A helical protein surface offers a binder no deep pocket to fill. Its partner must cover shallow nonpolar patches while compensating any polar groups that it shields from water. Here the surface belonged to a bacterial four helix bundle protein, and the partner was a 65-residue minibinder.

The target sequence was: MHQNLHAWQLSMDLAVEIYRLTERFPSGELYGLKAQMRRAAVSVPSNIAEGAGRASKAEFKRFIAIACGSLSELETQLLLSQRLNFLRDIDEPLKTIRSIFNLLSGLRNSLN

The starting binder was: DDDDDDDDDDDEEWERNRILFKIGVKLLMIILKLYVKKEDGNMTPAEEVIYKKAKKLYEAVKKML

Co-folded model of the target and the binder:
């Protein structure tokens, strides 16, 4: 339960931070990178919430896997944004992503 | 095992937390939708009030968890 809560809280904070970080992305950037990053960021807490409270461990693990996939997508998009010079300092959101990965991995392992 | 009876409190706590997580996500979506309006310069005074209230409720949901 506490790991669910921490993962959810961090993922909610991450989503807010992603919206802030992408605020000034060029309007002529690749169609959807800003929108894709924001969607991926919101998907993490959404899937944690959907999985939480499920009676089935298999269903809970499925939603955790979806959340991890969204985190991987977001991590790649942050790195790409840095390479495109849309963002300069991405250390904090990457640390947050790693923390959420660790919490979700621990949760998934406890469900085996 | 005592899944149904002994875990009733745990199940109700999990279900309550699931509801609170979903409310938190709904509040976050409202906050983020209005944040987009703020960054575009399109936020009305009424929407500013909603934005502030949603942020307060969001923080309250986080503390209830």
């Amino acid at each position: 339960m506490h790991q669910n809560l921490h993962a959810w809280q961090l993922s909610m904070d991450l989503a807010v931070e992603i919206y802030r970080l992408t605020e000034r992305f060029p309007s002529g950037e690749l169609y959807g990178l800003k929108a894709q990053m924001r969607r991926a960021a919101v998907s993490v807490p959404s899937n944690i919430a959907e999985g939480a409270g499920r009676a089935s461990k298999a269903e809970f693990k499925r939603f955790i896997a979806i959340a991890c996939g969204s985190l991987s997508e977001l991590e790649t998009q942050l790195l790409l944004s840095q390479r495109l010079n849309f963002l300069r300092d991405i250390d904090e959101p990457l640390k947050t992503i790693r923390s959420i990965f660790n919490l979700l991995s621990g949760l998934r392992n406890s469900l085996n | 095992d005592d899944d149904d009876d002994d875990d009733d409190d745990d199940d109700e706590e999990w279900e309550r937390n699931r509801i609170l997580f979903k409310i938190g996500v709904k509040l976050l979506m409202i906050i983020l939708k209005l944040y987009v309006k703020k960054e575009d310069g399109n936020m009305t005074p009424a929407e500013e009030v909603i934005y502030k209230k949603a942020k307060k409720l969001y923080e309250a949901v986080k503390k209830m968890l």

All structures and outcomes came from computational prediction, and none from an assay. The starting binder could not be placed reliably on the target. Each candidate was made from the best design so far, called the parent, and replaced it only if predicted to bind better.

Once binder Tyr58 was changed to Arg, the predicted interaction remained about that of the parent. Neither version of this second-helix position gave a dependable complex, so there were no contacts to interpret.

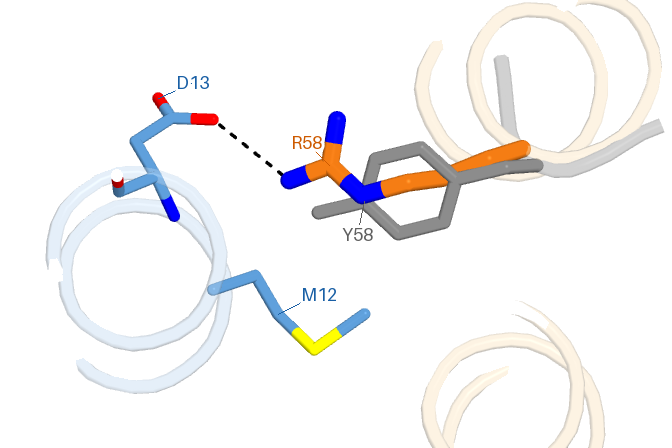
Tyr58 to Arg, with the old side chain in gray, the new in orange, and target Met12 and Asp13 in blue. Dashes in these pictures mark polar contacts in a single prediction; the text counts only contacts that most of the models share.

With Met29 to Trp in place, in the binder's first helix, predicted binding fell. The rigid indole may have been too bulky, although neither design was docked securely enough to show this.

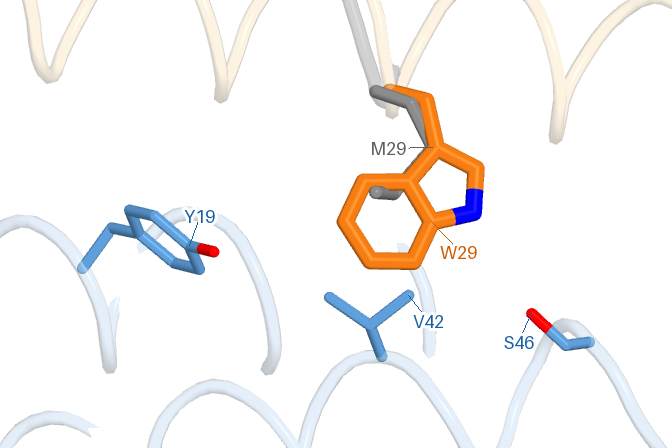
Met29 to Trp, with target Tyr19, Val42 and Ser46.

The Arg18 to Asp candidate was expected to bind on par with the parent. Reversing this first-helix charge left the binder's placement as uncertain as before.

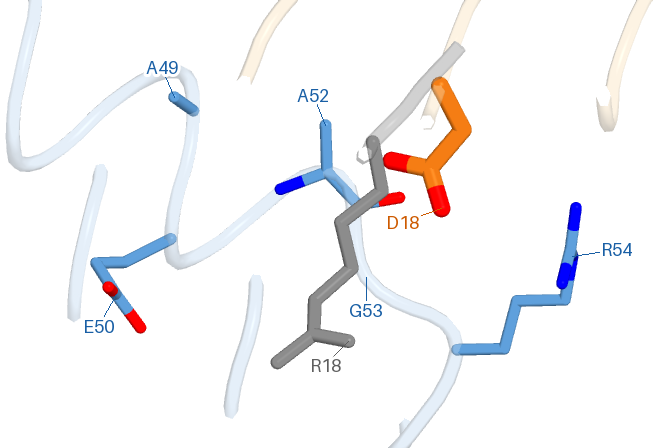
Arg18 to Asp, with target Glu50, Ala52, Gly53 and Arg54.

The Lys62 to Leu candidate showed essentially unchanged binding in the model. A defined complex did emerge, with the second-helix leucine against target Trp8, but it brought no clear advantage, and Lys62 stayed.

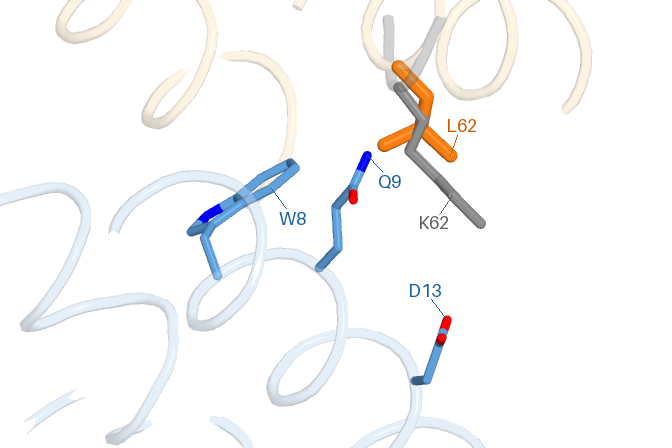
Lys62 to Leu, with target Trp8, Gln9 and Asp13.

Once Leu28 to Glu and Tyr35 to Phe were made together, the predicted interaction was undermined. The first helix had gained a charge and lost a hydroxyl group. With no trustworthy complex before or after, neither mutation could be singled out.

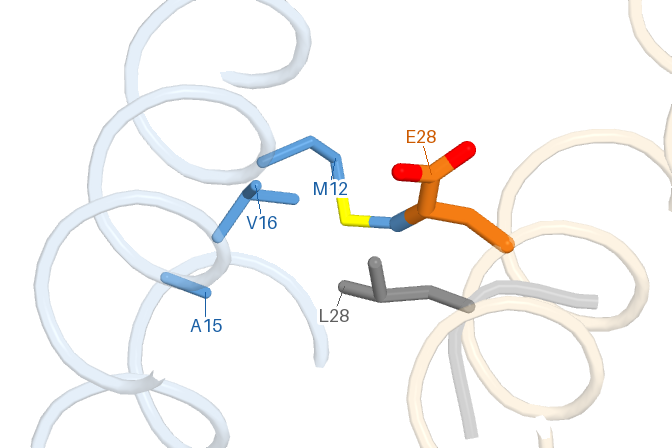
Leu28 to Glu, with target Met12, Ala15 and Val16.

With Leu32 to His in place, also in the first helix, computed binding dropped. A polar ring may be a poor substitute for an aliphatic side chain here, but the binding geometry remained unresolved.

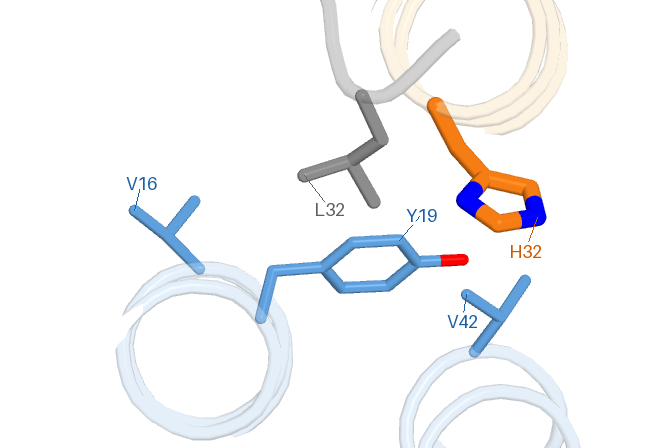
Leu32 to His, with target Val16, Tyr19 and Val42.

The Phe21 to Met candidate was predicted to bind more strongly than the parent. The binder now took up a definite position, with Met21 of its first helix against target Leu5, Trp8 and Ala49. A flexible thioether chain could presumably fit among these nonpolar groups better than a rigid phenyl ring. This candidate became the parent.

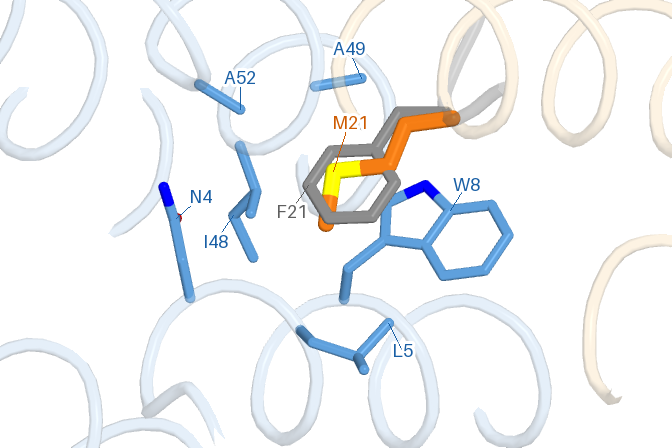
Phe21 to Met, with target Leu5, Trp8 and Ala49.

The Trp14 to Glu candidate showed better modelled binding and was carried forward. The tryptophan, early in the first helix, had rested on target Ala52 and Gly53, whereas the glutamate made no persistent contact. Lost packing does not itself explain a gain, though the large ring may have hindered seating of the helix.

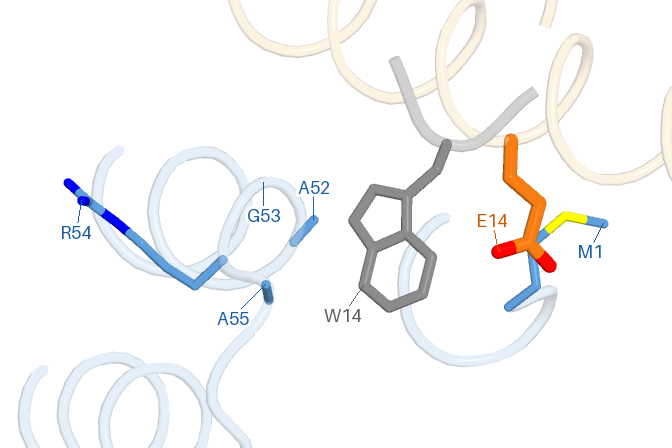
Trp14 to Glu, with target Met1, Ala52, Gly53 and Arg54.

Once Met29 was changed to Ile, the predicted interaction was preserved. Both side chains lay against target Val42, suggesting that either moderately sized hydrophobic residue would serve. Binder Tyr35 lost its packing against target Tyr19 at no evident net cost. The parent kept Met29.

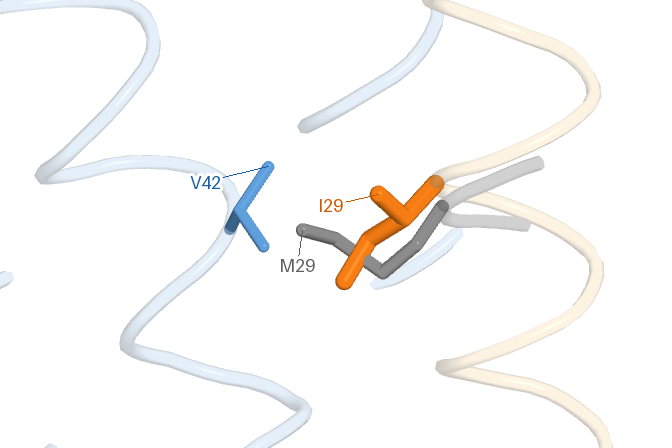
Met29 to Ile, with target Val42.

With Met21 to Ile in place, predicted binding fell. In this parent the methionine touched target Trp8 and Ala49, while isoleucine reached both and Leu5 besides. The contacts alone therefore did not explain the loss. Branching close to the backbone may have made isoleucine less adaptable.

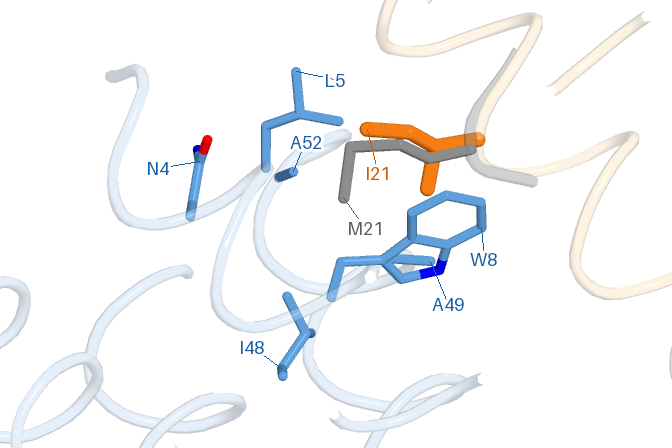
Met21 to Ile, with target Leu5, Trp8 and Ala49.

The Tyr35 to Arg candidate was expected to bind about as well as the parent. The tyrosine had lain against target Tyr19 and hydrogen bonded to target Glu23, while the arginine only grazed target Val16. Binder Leu28 gained packing against that valine, which may have offset the losses. Tyr35 was retained.

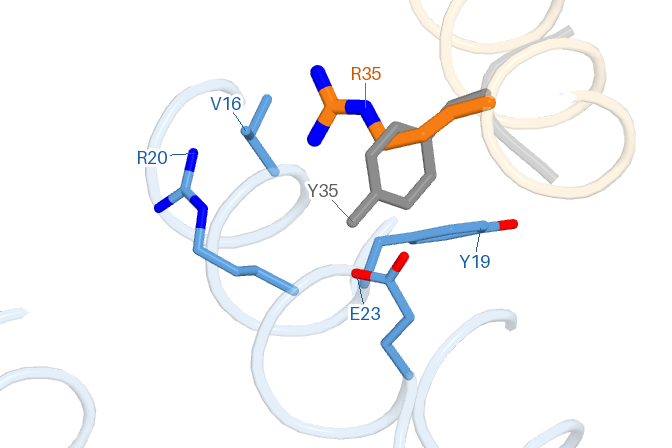
Tyr35 to Arg, with target Val16, Tyr19, Arg20 and Glu23.

The Met21 to Lys candidate showed far poorer predicted binding than the parent. Packing against target Trp8 and Ala49 gave way to a complex with no reliable geometry. Lysine is long and flexible like methionine, so the likely cause was its charge, which is costly to bury among nonpolar groups.

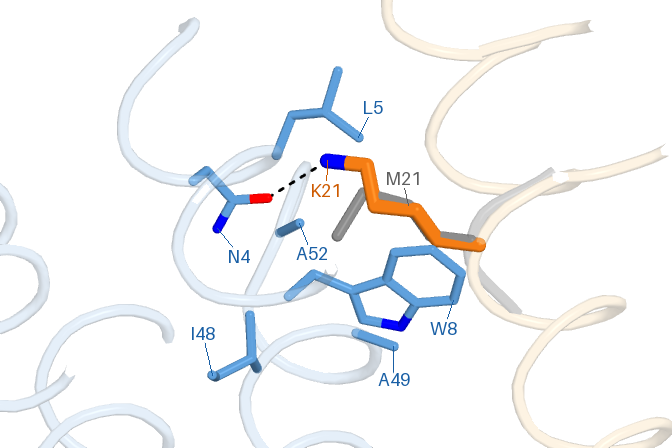
Met21 to Lys, with target Leu5, Trp8, Ile48 and Ala49.

Once Val36 was changed to Glu, late in the first helix, the predicted interaction was strengthened. Valine had simply packed against target Tyr19. Glutamate kept that packing, added a hydrogen bond to the tyrosine and formed a salt bridge with target Arg38. Its methylene groups and terminal carboxylate apparently suited a patch that was part aromatic and part charged. This candidate became the parent.

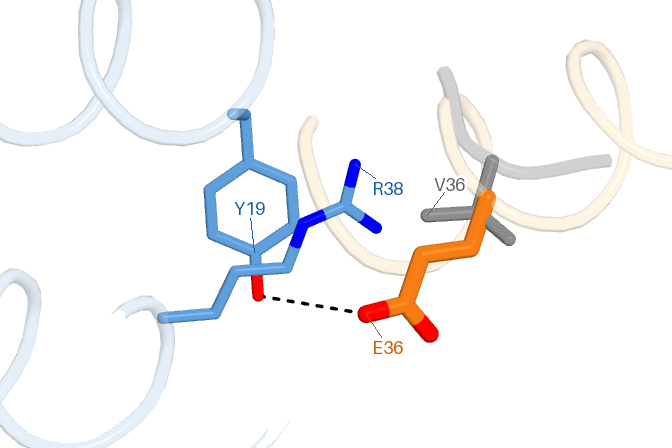
Val36 to Glu, with target Tyr19 and Arg38.

With Lys22 to Arg in place, computed binding stayed level. At this first-helix position, each side chain rested on target Ala49 and paired with the carboxylate of target Glu50. A positive charge on a long aliphatic stem seemed to serve in either form, and Lys22 remained.

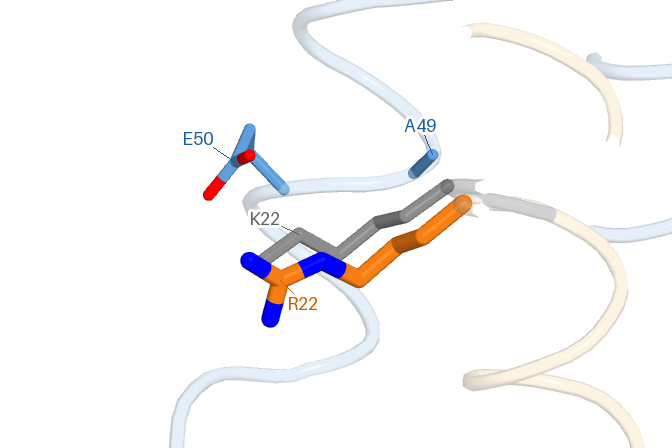
Lys22 to Arg, with target Ala49 and Glu50.

The Lys62 to Met candidate was predicted to bind on par with the parent and was set aside. Lysine had no lasting contact with the target, whereas methionine reached target Trp8. As with leucine earlier, a new hydrophobic contact from this position brought no clear benefit.

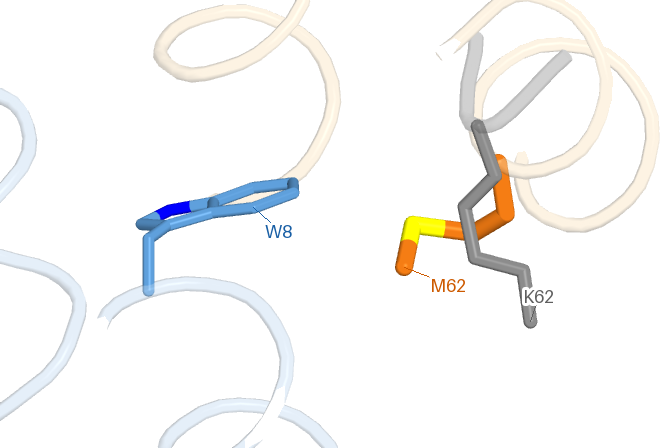
Lys62 to Met, with target Trp8.

The candidate combining Glu15 to Arg with Val25 to Thr showed better modelled binding, and both first-helix mutations were carried forward. Position 15 made no consistent target contact before or after. Val25 had packed against target Trp8, Met12, Pro45 and Ser46. Threonine, which is similar in shape but has a hydroxyl in place of one methyl group, stayed against Ser46 and hydrogen bonded to Trp8.

Elsewhere, binder Leu28 gained contact with target Val16. Binder Arg18 and Lys22 lost their packing against target Gly53 and Ala49, respectively, and binder Glu36 lost its salt bridge to target Arg38. The new hydrogen bond was a plausible contributor, but its effect could not be separated from that of the charge reversal at position 15.

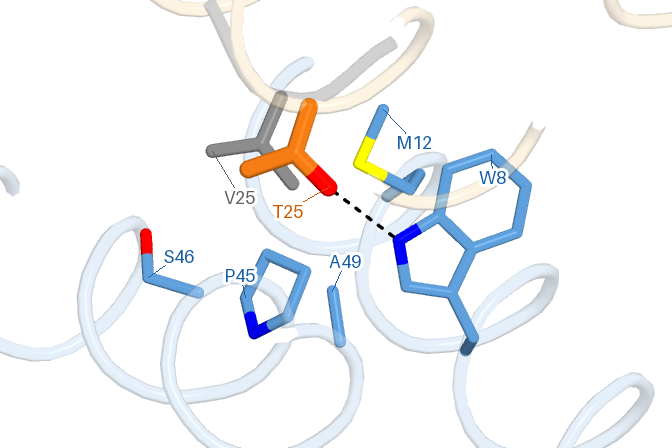
Val25 to Thr, with target Trp8, Met12, Pro45 and Ser46.

Once Thr25 was changed to Ser, the predicted interaction was weakened. Serine kept the hydrogen bond to target Trp8 but no longer packed against target Ser46. Because the two residues differ by a single methyl group, the comparison suggested that this position needed some nonpolar bulk, which a hydroxyl could not replace.

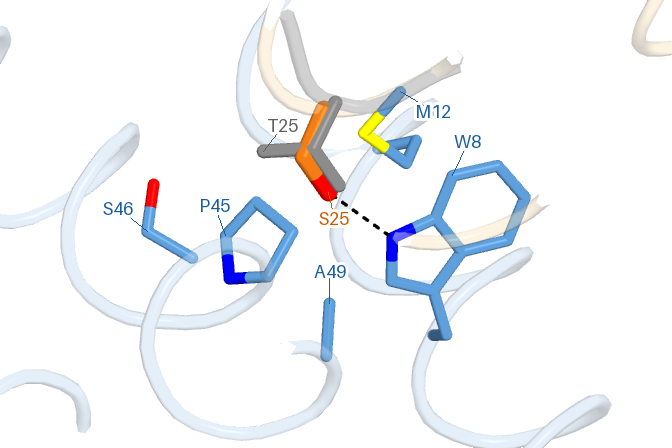
Thr25 to Ser, with target Trp8, Pro45 and Ser46.

With Glu39 to Phe in place, toward the end of the first helix, predicted binding fell. The glutamate had lain against the like-charged target Glu23, but it had also formed salt bridges with target Lys34 and Arg38. Phenylalanine kept the packing against Glu23 and gave up both bridges. Binder Glu36 regained its bridge to Arg38 while losing its hydrogen bond to target Tyr19. The lost attractions evidently outweighed any relief from charge repulsion.

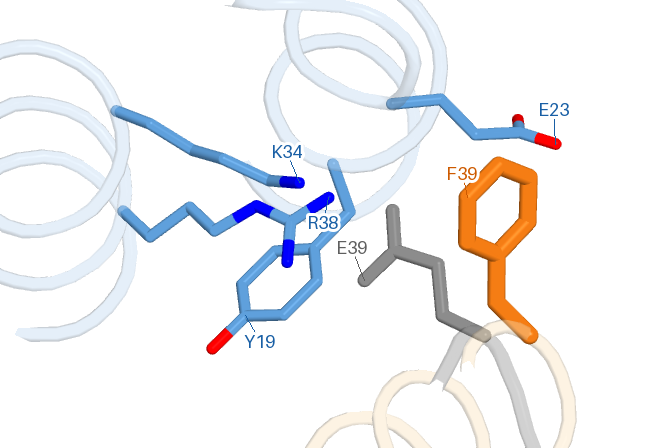
Glu39 to Phe, with target Tyr19, Glu23, Lys34 and Arg38.

The best design carried Trp14 to Glu, Glu15 to Arg, Phe21 to Met, Val25 to Thr and Val36 to Glu. It was predicted to bind far better than the starting binder, through an interface modelled with confidence.

Its sequence was: DDDDDDDDDDDEEERRNRILMKIGTKLLMIILKLYEKKEDGNMTPAEEVIYKKAKKLYEAVKKML

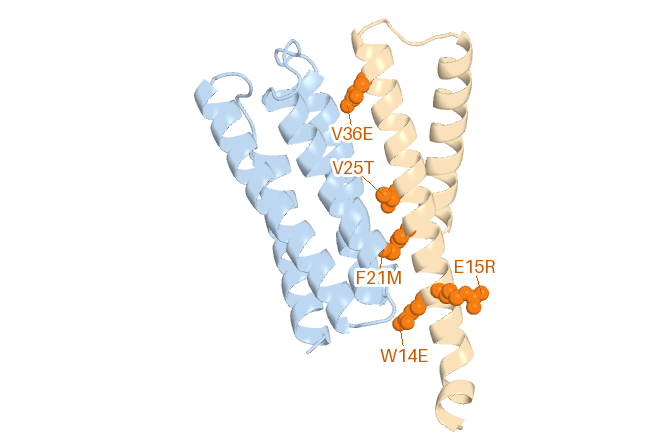
The final complex, with the target in pale blue, the binder in pale orange and the side chains that differ from the start as orange spheres.

Against this target, the predictions favored a binder helix whose chemistry changed along its length. Near target Leu5, Trp8 and Ala49, binder position 21 did best with a flexible, uncharged methionine, while phenylalanine and isoleucine were poorer and lysine far poorer. One turn along, threonine at position 25 supplied both a hydrogen bond to target Trp8 and packing against Ser46, where serine supplied only the bond. Binder Leu28, Met29 and Leu32 then covered target Met12, Val16, Val42 and Tyr19, with support from binder Tyr58 against Met12 and binder Leu65 against Leu5 and Trp8. Moderately sized hydrophobic residues appeared safest in this stretch, since tryptophan at 29 and histidine at 32 both fared worse, albeit in uncertain complexes.

Around this core, the predictions favored complementary charges: glutamates at binder positions 36 and 39 facing target Tyr19, Lys34 and Arg38, with either lysine or arginine at 22 able to pair with target Glu50. They disfavored tryptophan at binder position 14 and an aromatic ring in place of the salt bridges at 39. Positions 35 and 62 tolerated the single mutations tried there, a reminder that a contact gained or lost need not change predicted binding.